Interviewer: The target is a bacterial acyl-CoA thioesterase: MMPRDTNAQGTIFGGVILSYIDQAGAIEARRQGANIMLTVAMDKITFHQPVFVGDLVSFWTETIRIGNTSITVKVVVDVFRGNGSAQKLLVTEAQVVYVNVGEDRKPAPIRRAG

The starting design is a 69-residue minibinder: SRPSLQIIFRRDDKGTERLELRTSDGIEAVMEFRPGSPVDVTVRYPDGRVLTFRAASFDEALDRVAALL

Backbone model:
């Protein structure tokens, strides 16, 4: 994680983590056929662990629902501490809802390749 | 259904960004770029196949990568 995203104690701001959660979920939504999308909701978020500079942070995405124009993605965030621990620690979980839109920014059907 | 995806965001001290994506079935994609520059992409499959390409933009690279994962 980048140093500019930290407080005075070297902890990554929660808002920065939420931004990456949104980006990770959008990547998964694009895999599922969304193209231009709006984030419409993010919920079920509890931070269980801080994130520090030097941590290896992973975002695990799973699509949990695909509607006609929306995709809901579960994002799980874990870390390996920069101190060499082999053990993963759960940072947070979130569910993010994206709506696929056309160029007019109105909801549009999701087109899947399969 | 598509497998789950692991995503890691990295940035080095020179401003080079690296986006690492791995599916649970073992496909790995790496996108490496500076902001505003073409994106170098490497996709590695579990059977050892490697696909490399350069895309003109992040959005183009991501679209092509997302189609492969």
């Amino acid at each position: 994680m980048m140093p500019r995203d930290t407080n005075a104690q070297g902890t990554i701001f929660g808002g920065v983590i939420l931004s990456y959660i949104d980006q990770a979920g959008a990547i998964e939504a694009r895999r599922q056929g969304a193209n231009i999308m709006l984030t419409v909701a993010m919920d079920k978020i509890t931070f269980h662990q801080p994130v520090f500079v030097g941590d290896l942070v992973s975002f695990w995405t799973e699509t949990i629902r695909i509607g006609n124009t929306s995709i809901t993605v579960k994002v799980v965030v874990d870390v390996f501490r920069g101190n060499g621990s082999a053990q993963k620690l759960l940072v947070t979980e979130a569910q993010v809802v994206y709506v696929n839109v056309g160029e007019d920014r109105k909801p549009a059907p999701i087109r899947r390749a399969g | 259904s598509r497998p789950s995806l692991q995503i890691i965001f990295r940035r080095d001290d020179k401003g080079t960004e690296r986006l690492e994506l791995r599916t649970s079935d073992g496909i790995e994609a790496v996108m490496e770029f500076r902001p505003g520059s073409p994106v170098d992409v490497t996709v590695r499959y579990p059977d050892g196949r490697v696909l490399t390409f350069r895309a003109a933009s992040f959005d183009e690279a991501l679209d092509r990568v997302a189609a492969l994962l």

How does it sit?

Designer: Its first strand pairs with a target strand, making backbone hydrogen bonds to Phe59 and Thr61. Binder Leu5, Ile7 and Phe9 lie along the target helix running through Tyr20 and Arg31, while the binder's own helix touches target Ile27, Arg30 and Arg31. None of these binders has been made or assayed, so every structure and outcome is a prediction.

Interviewer: The first step mutates the binder with Pro3→Glu + Phe9→Ile. What happens?

Designer: Predicted affinity is far lower. In the N-terminal loop, position 3 loses its backbone hydrogen bond to target Arg31. Ile9 keeps target Tyr20 and Phe59 but gives up Gln23 and Ala24, perhaps because it covers less surface than a ring.

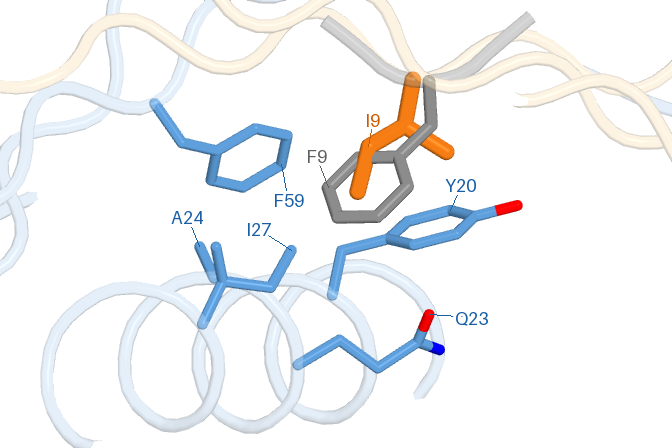
Phe9→Ile near target Tyr20, Gln23 and Phe59, with the old side chain gray, the new one orange and target residues blue. Each close-up shows one of several predicted models, with close polar atoms joined by dashes; only those that persist from model to model count as bonds in the text.

Interviewer: And Ser4→Asp + Ile7→His?

Designer: That scores far below the start, with no reliable docked arrangement. Loop residue Ser4 only grazes the target, but Ile7 rests on target Ala24 and Ile27, a nonpolar patch that may suit histidine poorly.

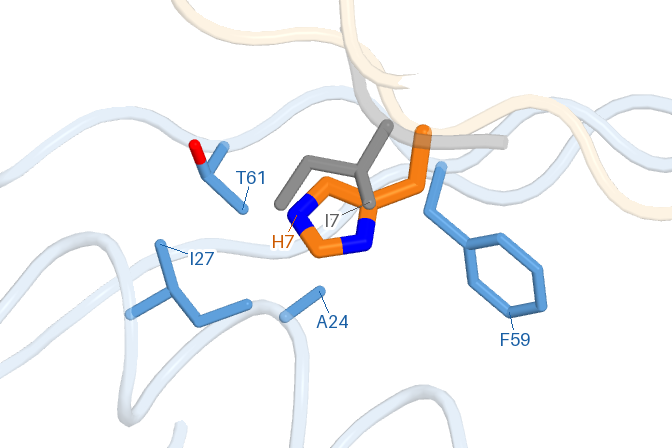
Ile7→His beside target Ala24, Ile27 and Phe59.

Interviewer: What about Pro3→Asp + Leu62→Asp?

Designer: Predicted affinity is lower. The binder shifts, and Asp3 lacks proline's backbone bond to target Arg31. On the binder helix, position 62 trades packing against target Ile27 and Arg30 for a hydrogen bond to Gln23, possibly poor compensation for lost hydrophobic contact.

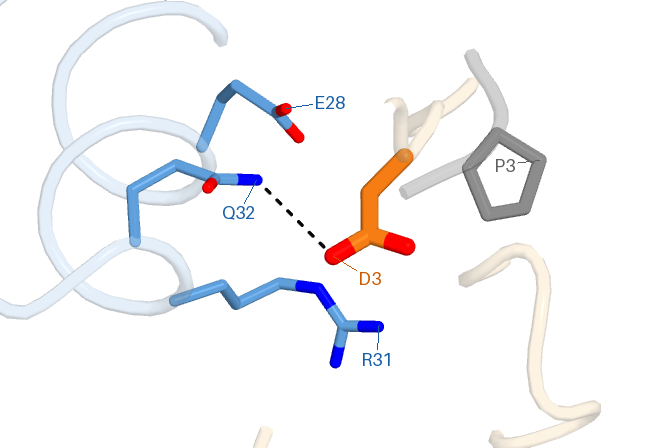
Pro3→Asp near target Glu28, Arg31 and Gln32.

Interviewer: How does Phe9→Leu + Arg10→Trp fare?

Designer: It scores far below the start. In a shifted pose, Leu9 gains a backbone bond to target Val57 and touches Met1 and Tyr20, but leaves Gln23, Ala24 and Phe59. Trp10, like the arginine, hardly meets the target. Losing the ring at position 9 is again a plausible cause.

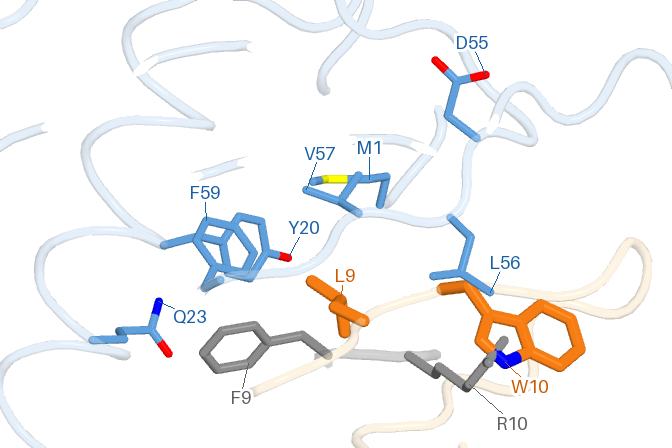
Phe9→Leu + Arg10→Trp near target Tyr20, Asp55 and Val57.

Interviewer: Next is Leu5→Gln + Arg10→His.

Designer: Predicted affinity is much lower. The pose moves, Gln5 adds hydrogen bonds to target Thr61 and the Ala24 backbone, and His10 meets target Gly54, while the binder's N-terminal loop lets go of target Arg31. The new bonds may not repay the cost of stripping water from glutamine.

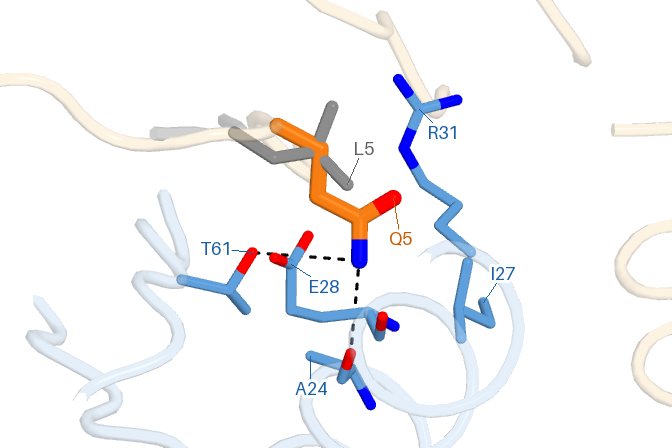
Leu5→Gln among target Ala24, Ile27, Glu28 and Thr61.

Interviewer: What does Ser4→Gly + Pro35→Arg do?

Designer: It scores above the start and becomes the incumbent. Neither loop position grips the target, but the binder resettles: Leu5 moves from target Arg31 to Ile27, Ile7 packs against Phe59, and Phe9 bonds to the Val57 backbone. Glycine's flexibility might permit this longer strand pairing, though the two mutations aren't separated.

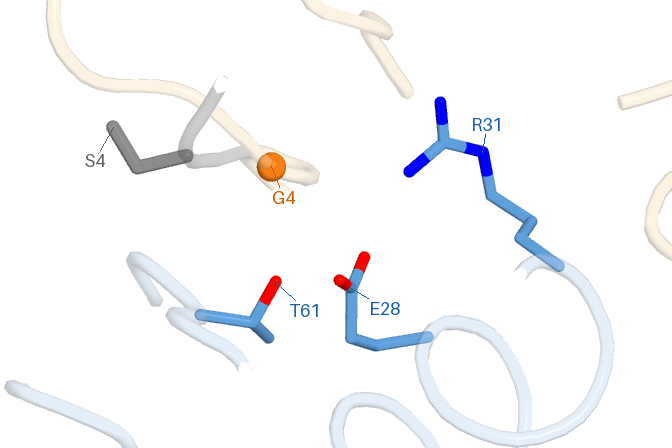
Ser4→Gly near target Glu28, Arg31 and Thr61.

Interviewer: From there, Arg2→Ser + Leu5→Lys?

Designer: Predicted affinity is far lower, and the binder's placement becomes uncertain. Arg2 has no stable target contact in the incumbent, whereas Leu5 sits against target Ile27 and Thr61. Putting a charge there is the likelier problem.

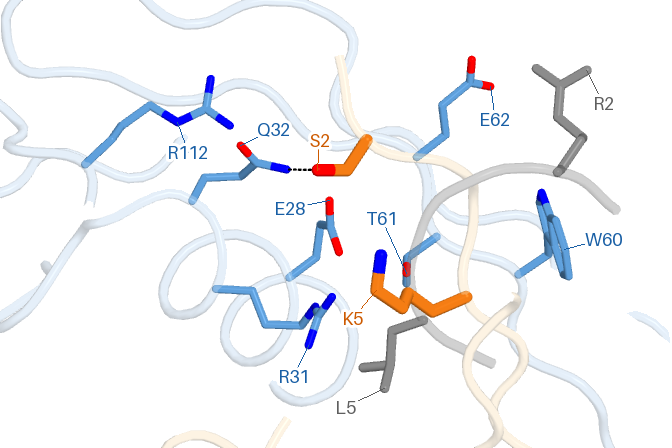
Arg2→Ser + Leu5→Lys near target Glu28, Arg31, Thr61 and Glu62.

Interviewer: And Gly4→Asn + Asp25→Tyr?

Designer: The pair scores far below the incumbent. Asn4 gains hydrogen bonds to target Glu28, Arg31 and Thr61, while loop position 25 just brushes target Arg31 either way. These contacts don't explain the drop.

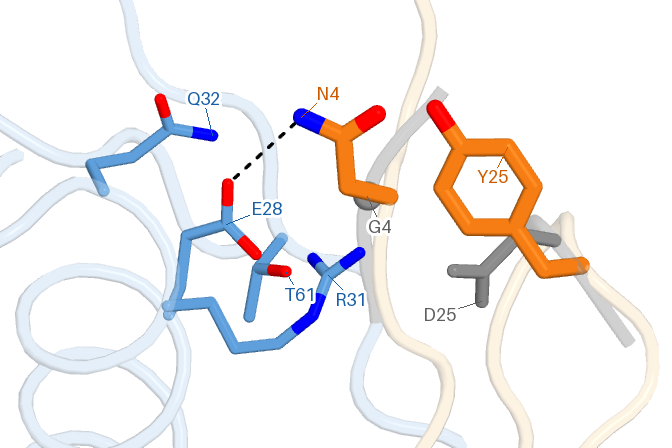
Gly4→Asn + Asp25→Tyr near target Glu28, Arg31 and Thr61.

Interviewer: What about Gln6→Ile + Arg11→Phe, both on the first strand?

Designer: Predicted affinity is much lower, with no dependable pose. In the incumbent, Gln6 hydrogen-bonds to target Ser58 and lies against Trp60, while Arg11 touches target Ile12 and pairs with the Gly54 backbone. Isoleucine's side chain cannot bond to serine, but either mutation could be responsible.

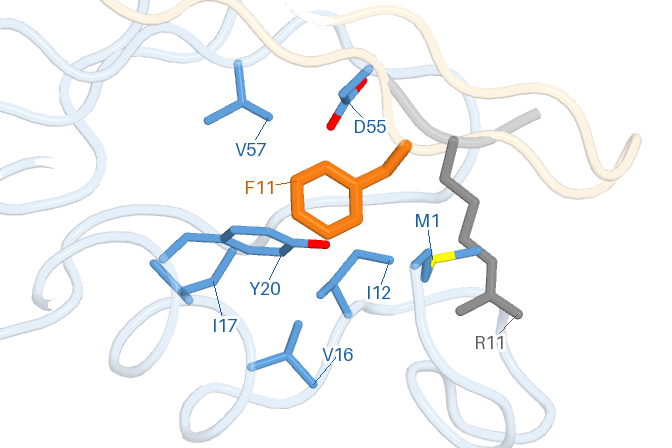
Arg11→Phe near target Ile12, Val16 and Tyr20.

Interviewer: How does Ile7→Met + Phe9→Tyr compare?

Designer: Predicted affinity is higher, and both mutations carry forward. Met7 keeps target Ala24 and Phe59 and also reaches Tyr20, as a longer, flexible nonpolar chain can. Tyr9 preserves the ring's contacts with target Tyr20 and Val57. Elsewhere, binder Arg11 gains a salt bridge to target Asp5, so the credit is hard to assign.

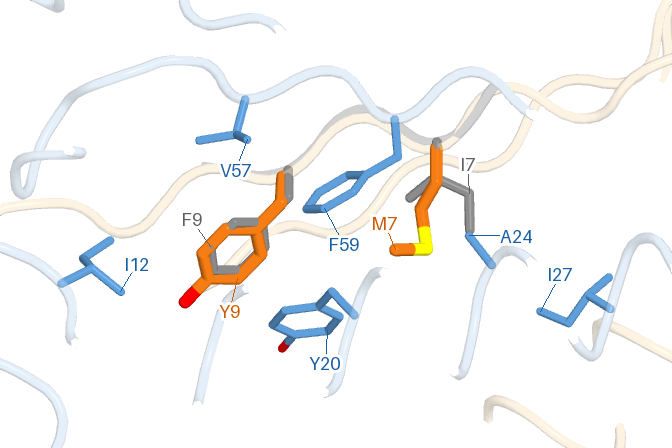
Ile7→Met + Phe9→Tyr against target Tyr20, Ala24, Val57 and Phe59.

Interviewer: Then Met7→Gln + Leu19→His?

Designer: That scores far below the incumbent. Gln7 hydrogen-bonds to target Thr61 and the Ala24 backbone, but both it and His19, on the second strand, leave target Tyr20 for Ile27. Nonpolar packing around that tyrosine seems worth more than the added bonds.

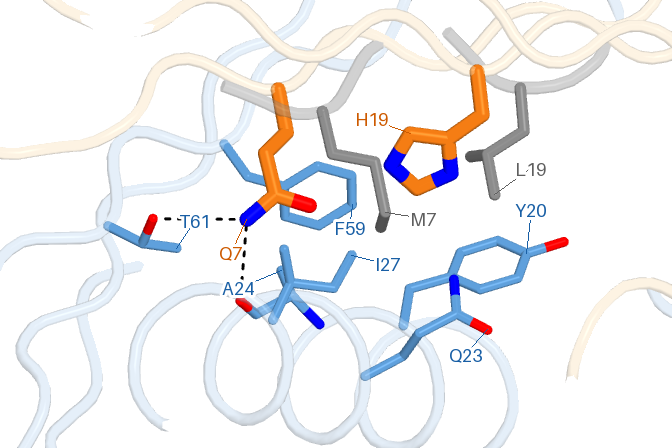
Met7→Gln + Leu19→His near target Tyr20, Ala24, Ile27 and Thr61.

Interviewer: What comes of Arg2→Leu + Phe58→Ile?

Designer: It scores above the incumbent and replaces it. Position 2 exchanges a salt bridge with target Glu62 for packing on Thr63, and binder Ser1 now hydrogen-bonds to that glutamate. On the binder helix, Ile58 withdraws from target Tyr20 and Gln23, while Met7 gains Gln23. The smaller residue may make room, but neither mutation appears alone.

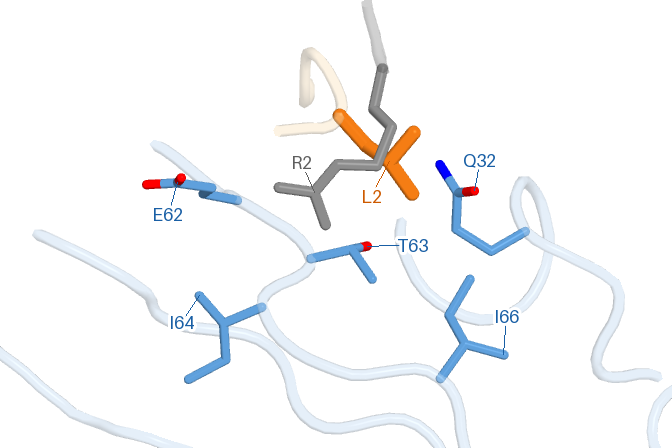
Arg2→Leu near target Glu62 and Thr63.

Interviewer: And Gln6→Arg + Arg11→Pro?

Designer: Predicted affinity is lower. Arg6 still lies on target Trp60 but loses the Ser58 hydrogen bond. Pro11 keeps arginine's contacts with target Ile12 and Gly54, although neighbouring binder Arg10 loses Gly54. Either loss could contribute.

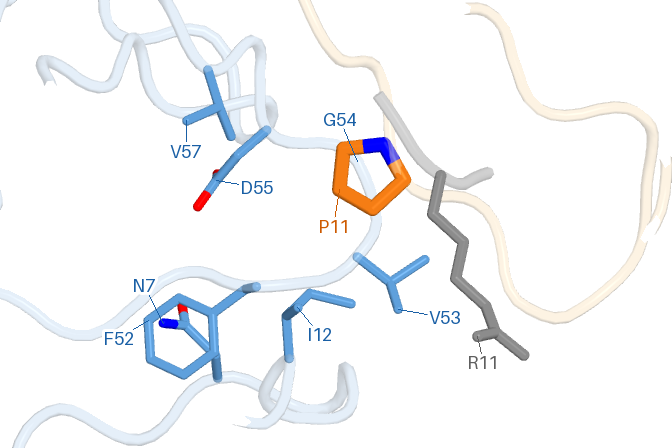
Arg11→Pro near target Ile12 and Gly54.

Interviewer: What about Leu21→Met + Leu62→Phe?

Designer: It scores about level with the incumbent, which stays. Phe62 extends from target Gln23 to Tyr20 and Ile27, but Met21, on the second strand, loosens from target Ile27, and binder Gln6 loses its bond to target Ser58. Gains and losses may cancel.

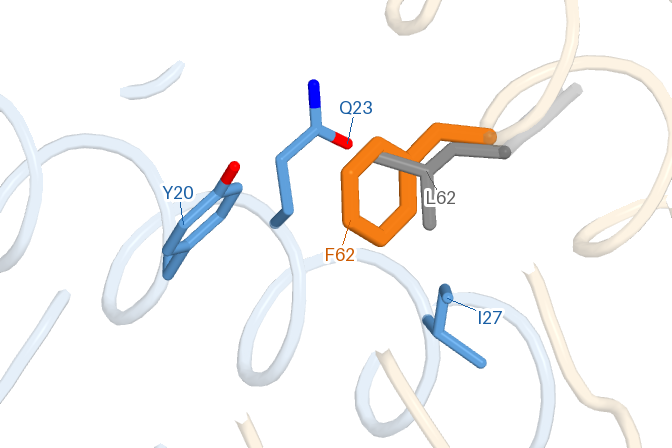
Leu62→Phe beside target Tyr20, Gln23 and Ile27.

Interviewer: And Met7→His + Leu21→Met?

Designer: Predicted affinity is far lower. His7 keeps its backbone bond to target Phe59 and touches Ile27, but abandons Tyr20 and Gln23. Met21 rests on target Ile27 as leucine does. Since Met21 is tolerated in the previous pair, polar histidine is the likelier cause.

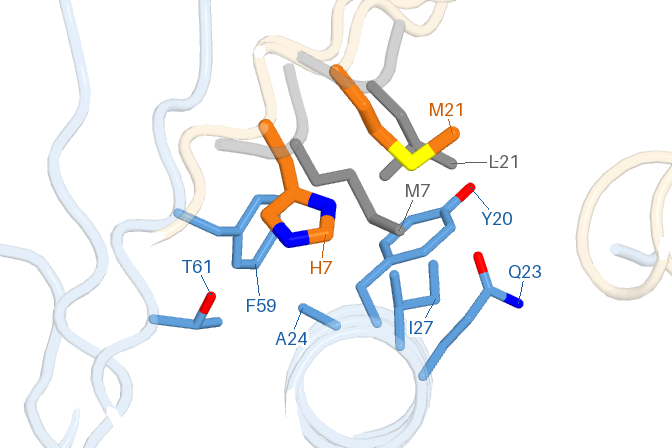
Met7→His + Leu21→Met near target Tyr20, Ala24 and Ile27.

Interviewer: How about Leu5→Phe + Ala66→Gln?

Designer: That scores below the incumbent. Phe5 adds target Ala24 to leucine's contacts, and helix residue Gln66 retains target Ile27 and Arg30. But the binder's N-terminus releases target Glu62 and Thr63, and Met7 loses Gln23. The extra bulk may nudge the strand aside.

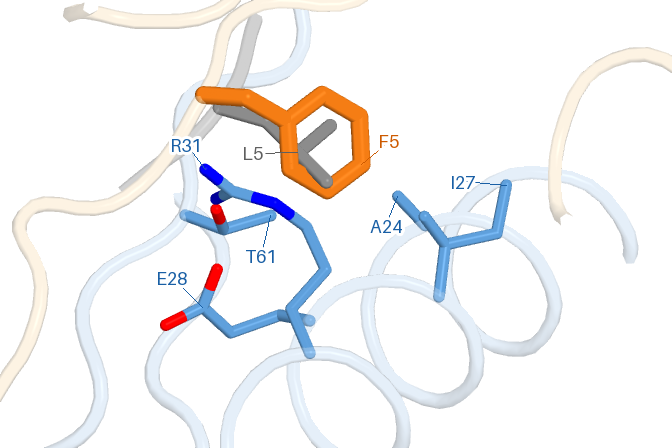
Leu5→Phe among target Ala24, Ile27, Glu28 and Thr61.

Interviewer: What does Gln6→Asp + Arg11→Ala give?

Designer: Lower predicted affinity. The shorter Asp6 loses the bond to target Ser58 and scarcely reaches Trp60. Ala11 keeps the backbone bond to target Gly54 but no longer touches Ile12. Positions 6 and 11 change together each time, so their effects remain entangled.

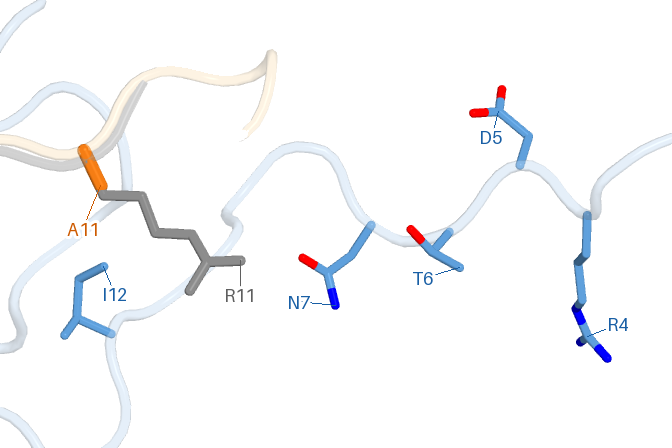
Arg11→Ala near target Asp5, Asn7 and Ile12.

Interviewer: And Leu19→Ile + Ala66→Gly?

Designer: Predicted affinity is essentially unchanged, so neither is kept. Ile19 packs against target Tyr20 as leucine does. Gly66 largely gives up target Ile27 and Arg30, while binder Asp59 gains a hydrogen bond to target Gln23, which may compensate.

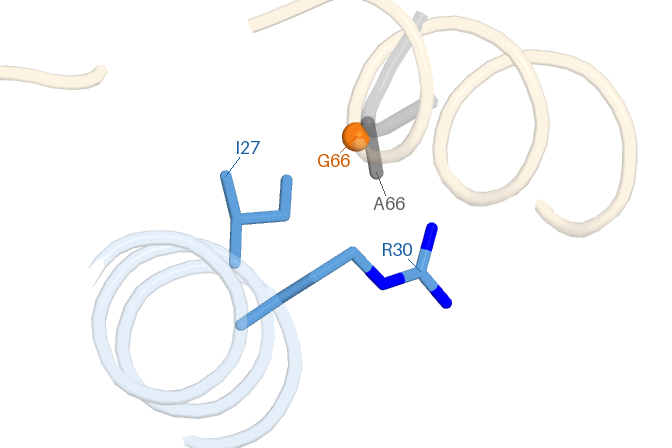
Ala66→Gly beside target Ile27 and Arg30.

Interviewer: What about Asp12→Ser + Arg35→Leu?

Designer: It scores about the same, and the incumbent stands. Position 12, on the first strand, only skims target Val53 either way, and position 35 still makes no lasting target contact. This suggests the earlier gain doesn't depend on having arginine at 35.

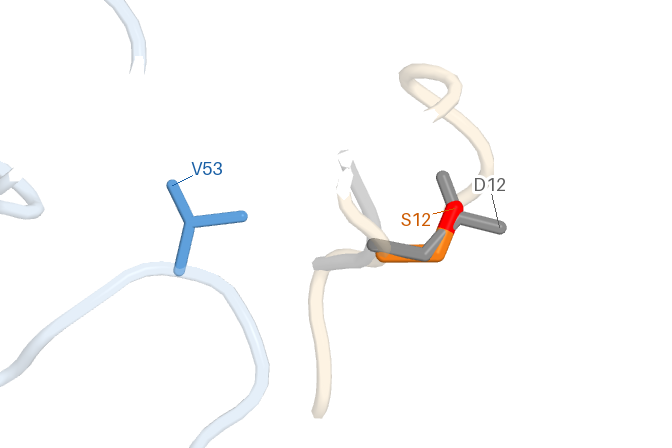
Asp12→Ser near target Val53.

Interviewer: Which design comes out best overall?

Designer: The one carrying Arg2→Leu + Ser4→Gly + Ile7→Met + Phe9→Tyr + Pro35→Arg + Phe58→Ile. It scores far above the start, with a confidently modelled interface.

Its sequence is: SLPGLQMIYRRDDKGTERLELRTSDGIEAVMEFRRGSPVDVTVRYPDGRVLTFRAASIDEALDRVAALL

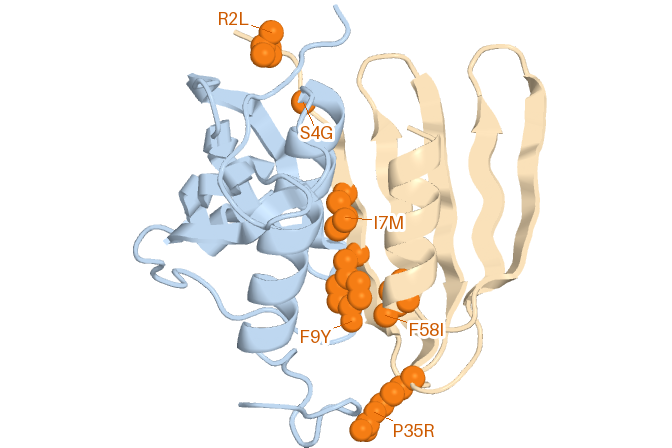
The final complex, with the target pale blue, the binder pale orange and side chains that differ from the start as orange spheres.

Interviewer: So what does this target want from a binder?

Designer: The predictions favor a strand whose backbone pairs with target Gly54, Val57, Phe59 and Thr61, and whose side chains cover the neighbouring target helix. On the binder, that means leucine at 5 against target Ile27, a flexible nonpolar residue at 7 against Tyr20, Ala24 and Phe59, and an aromatic ring at 9 against Tyr20. Glycine at 4, glutamine at 6 for target Ser58 and Trp60, and arginine at 11 are worth retaining. Nonpolar residues at binder 19, 21 and 62 add packing, and binder Asp25 and Asp63 form salt bridges with target Arg31 and Arg30.

The predictions disfavor polar or charged side chains at binder 5 and 7, even when they add hydrogen bonds, along with extra bulk at 5, loss of the ring at 9 and aspartate at 62. Because the mutations come in pairs, these preferences are inferences, best supported at 5, 7 and 9.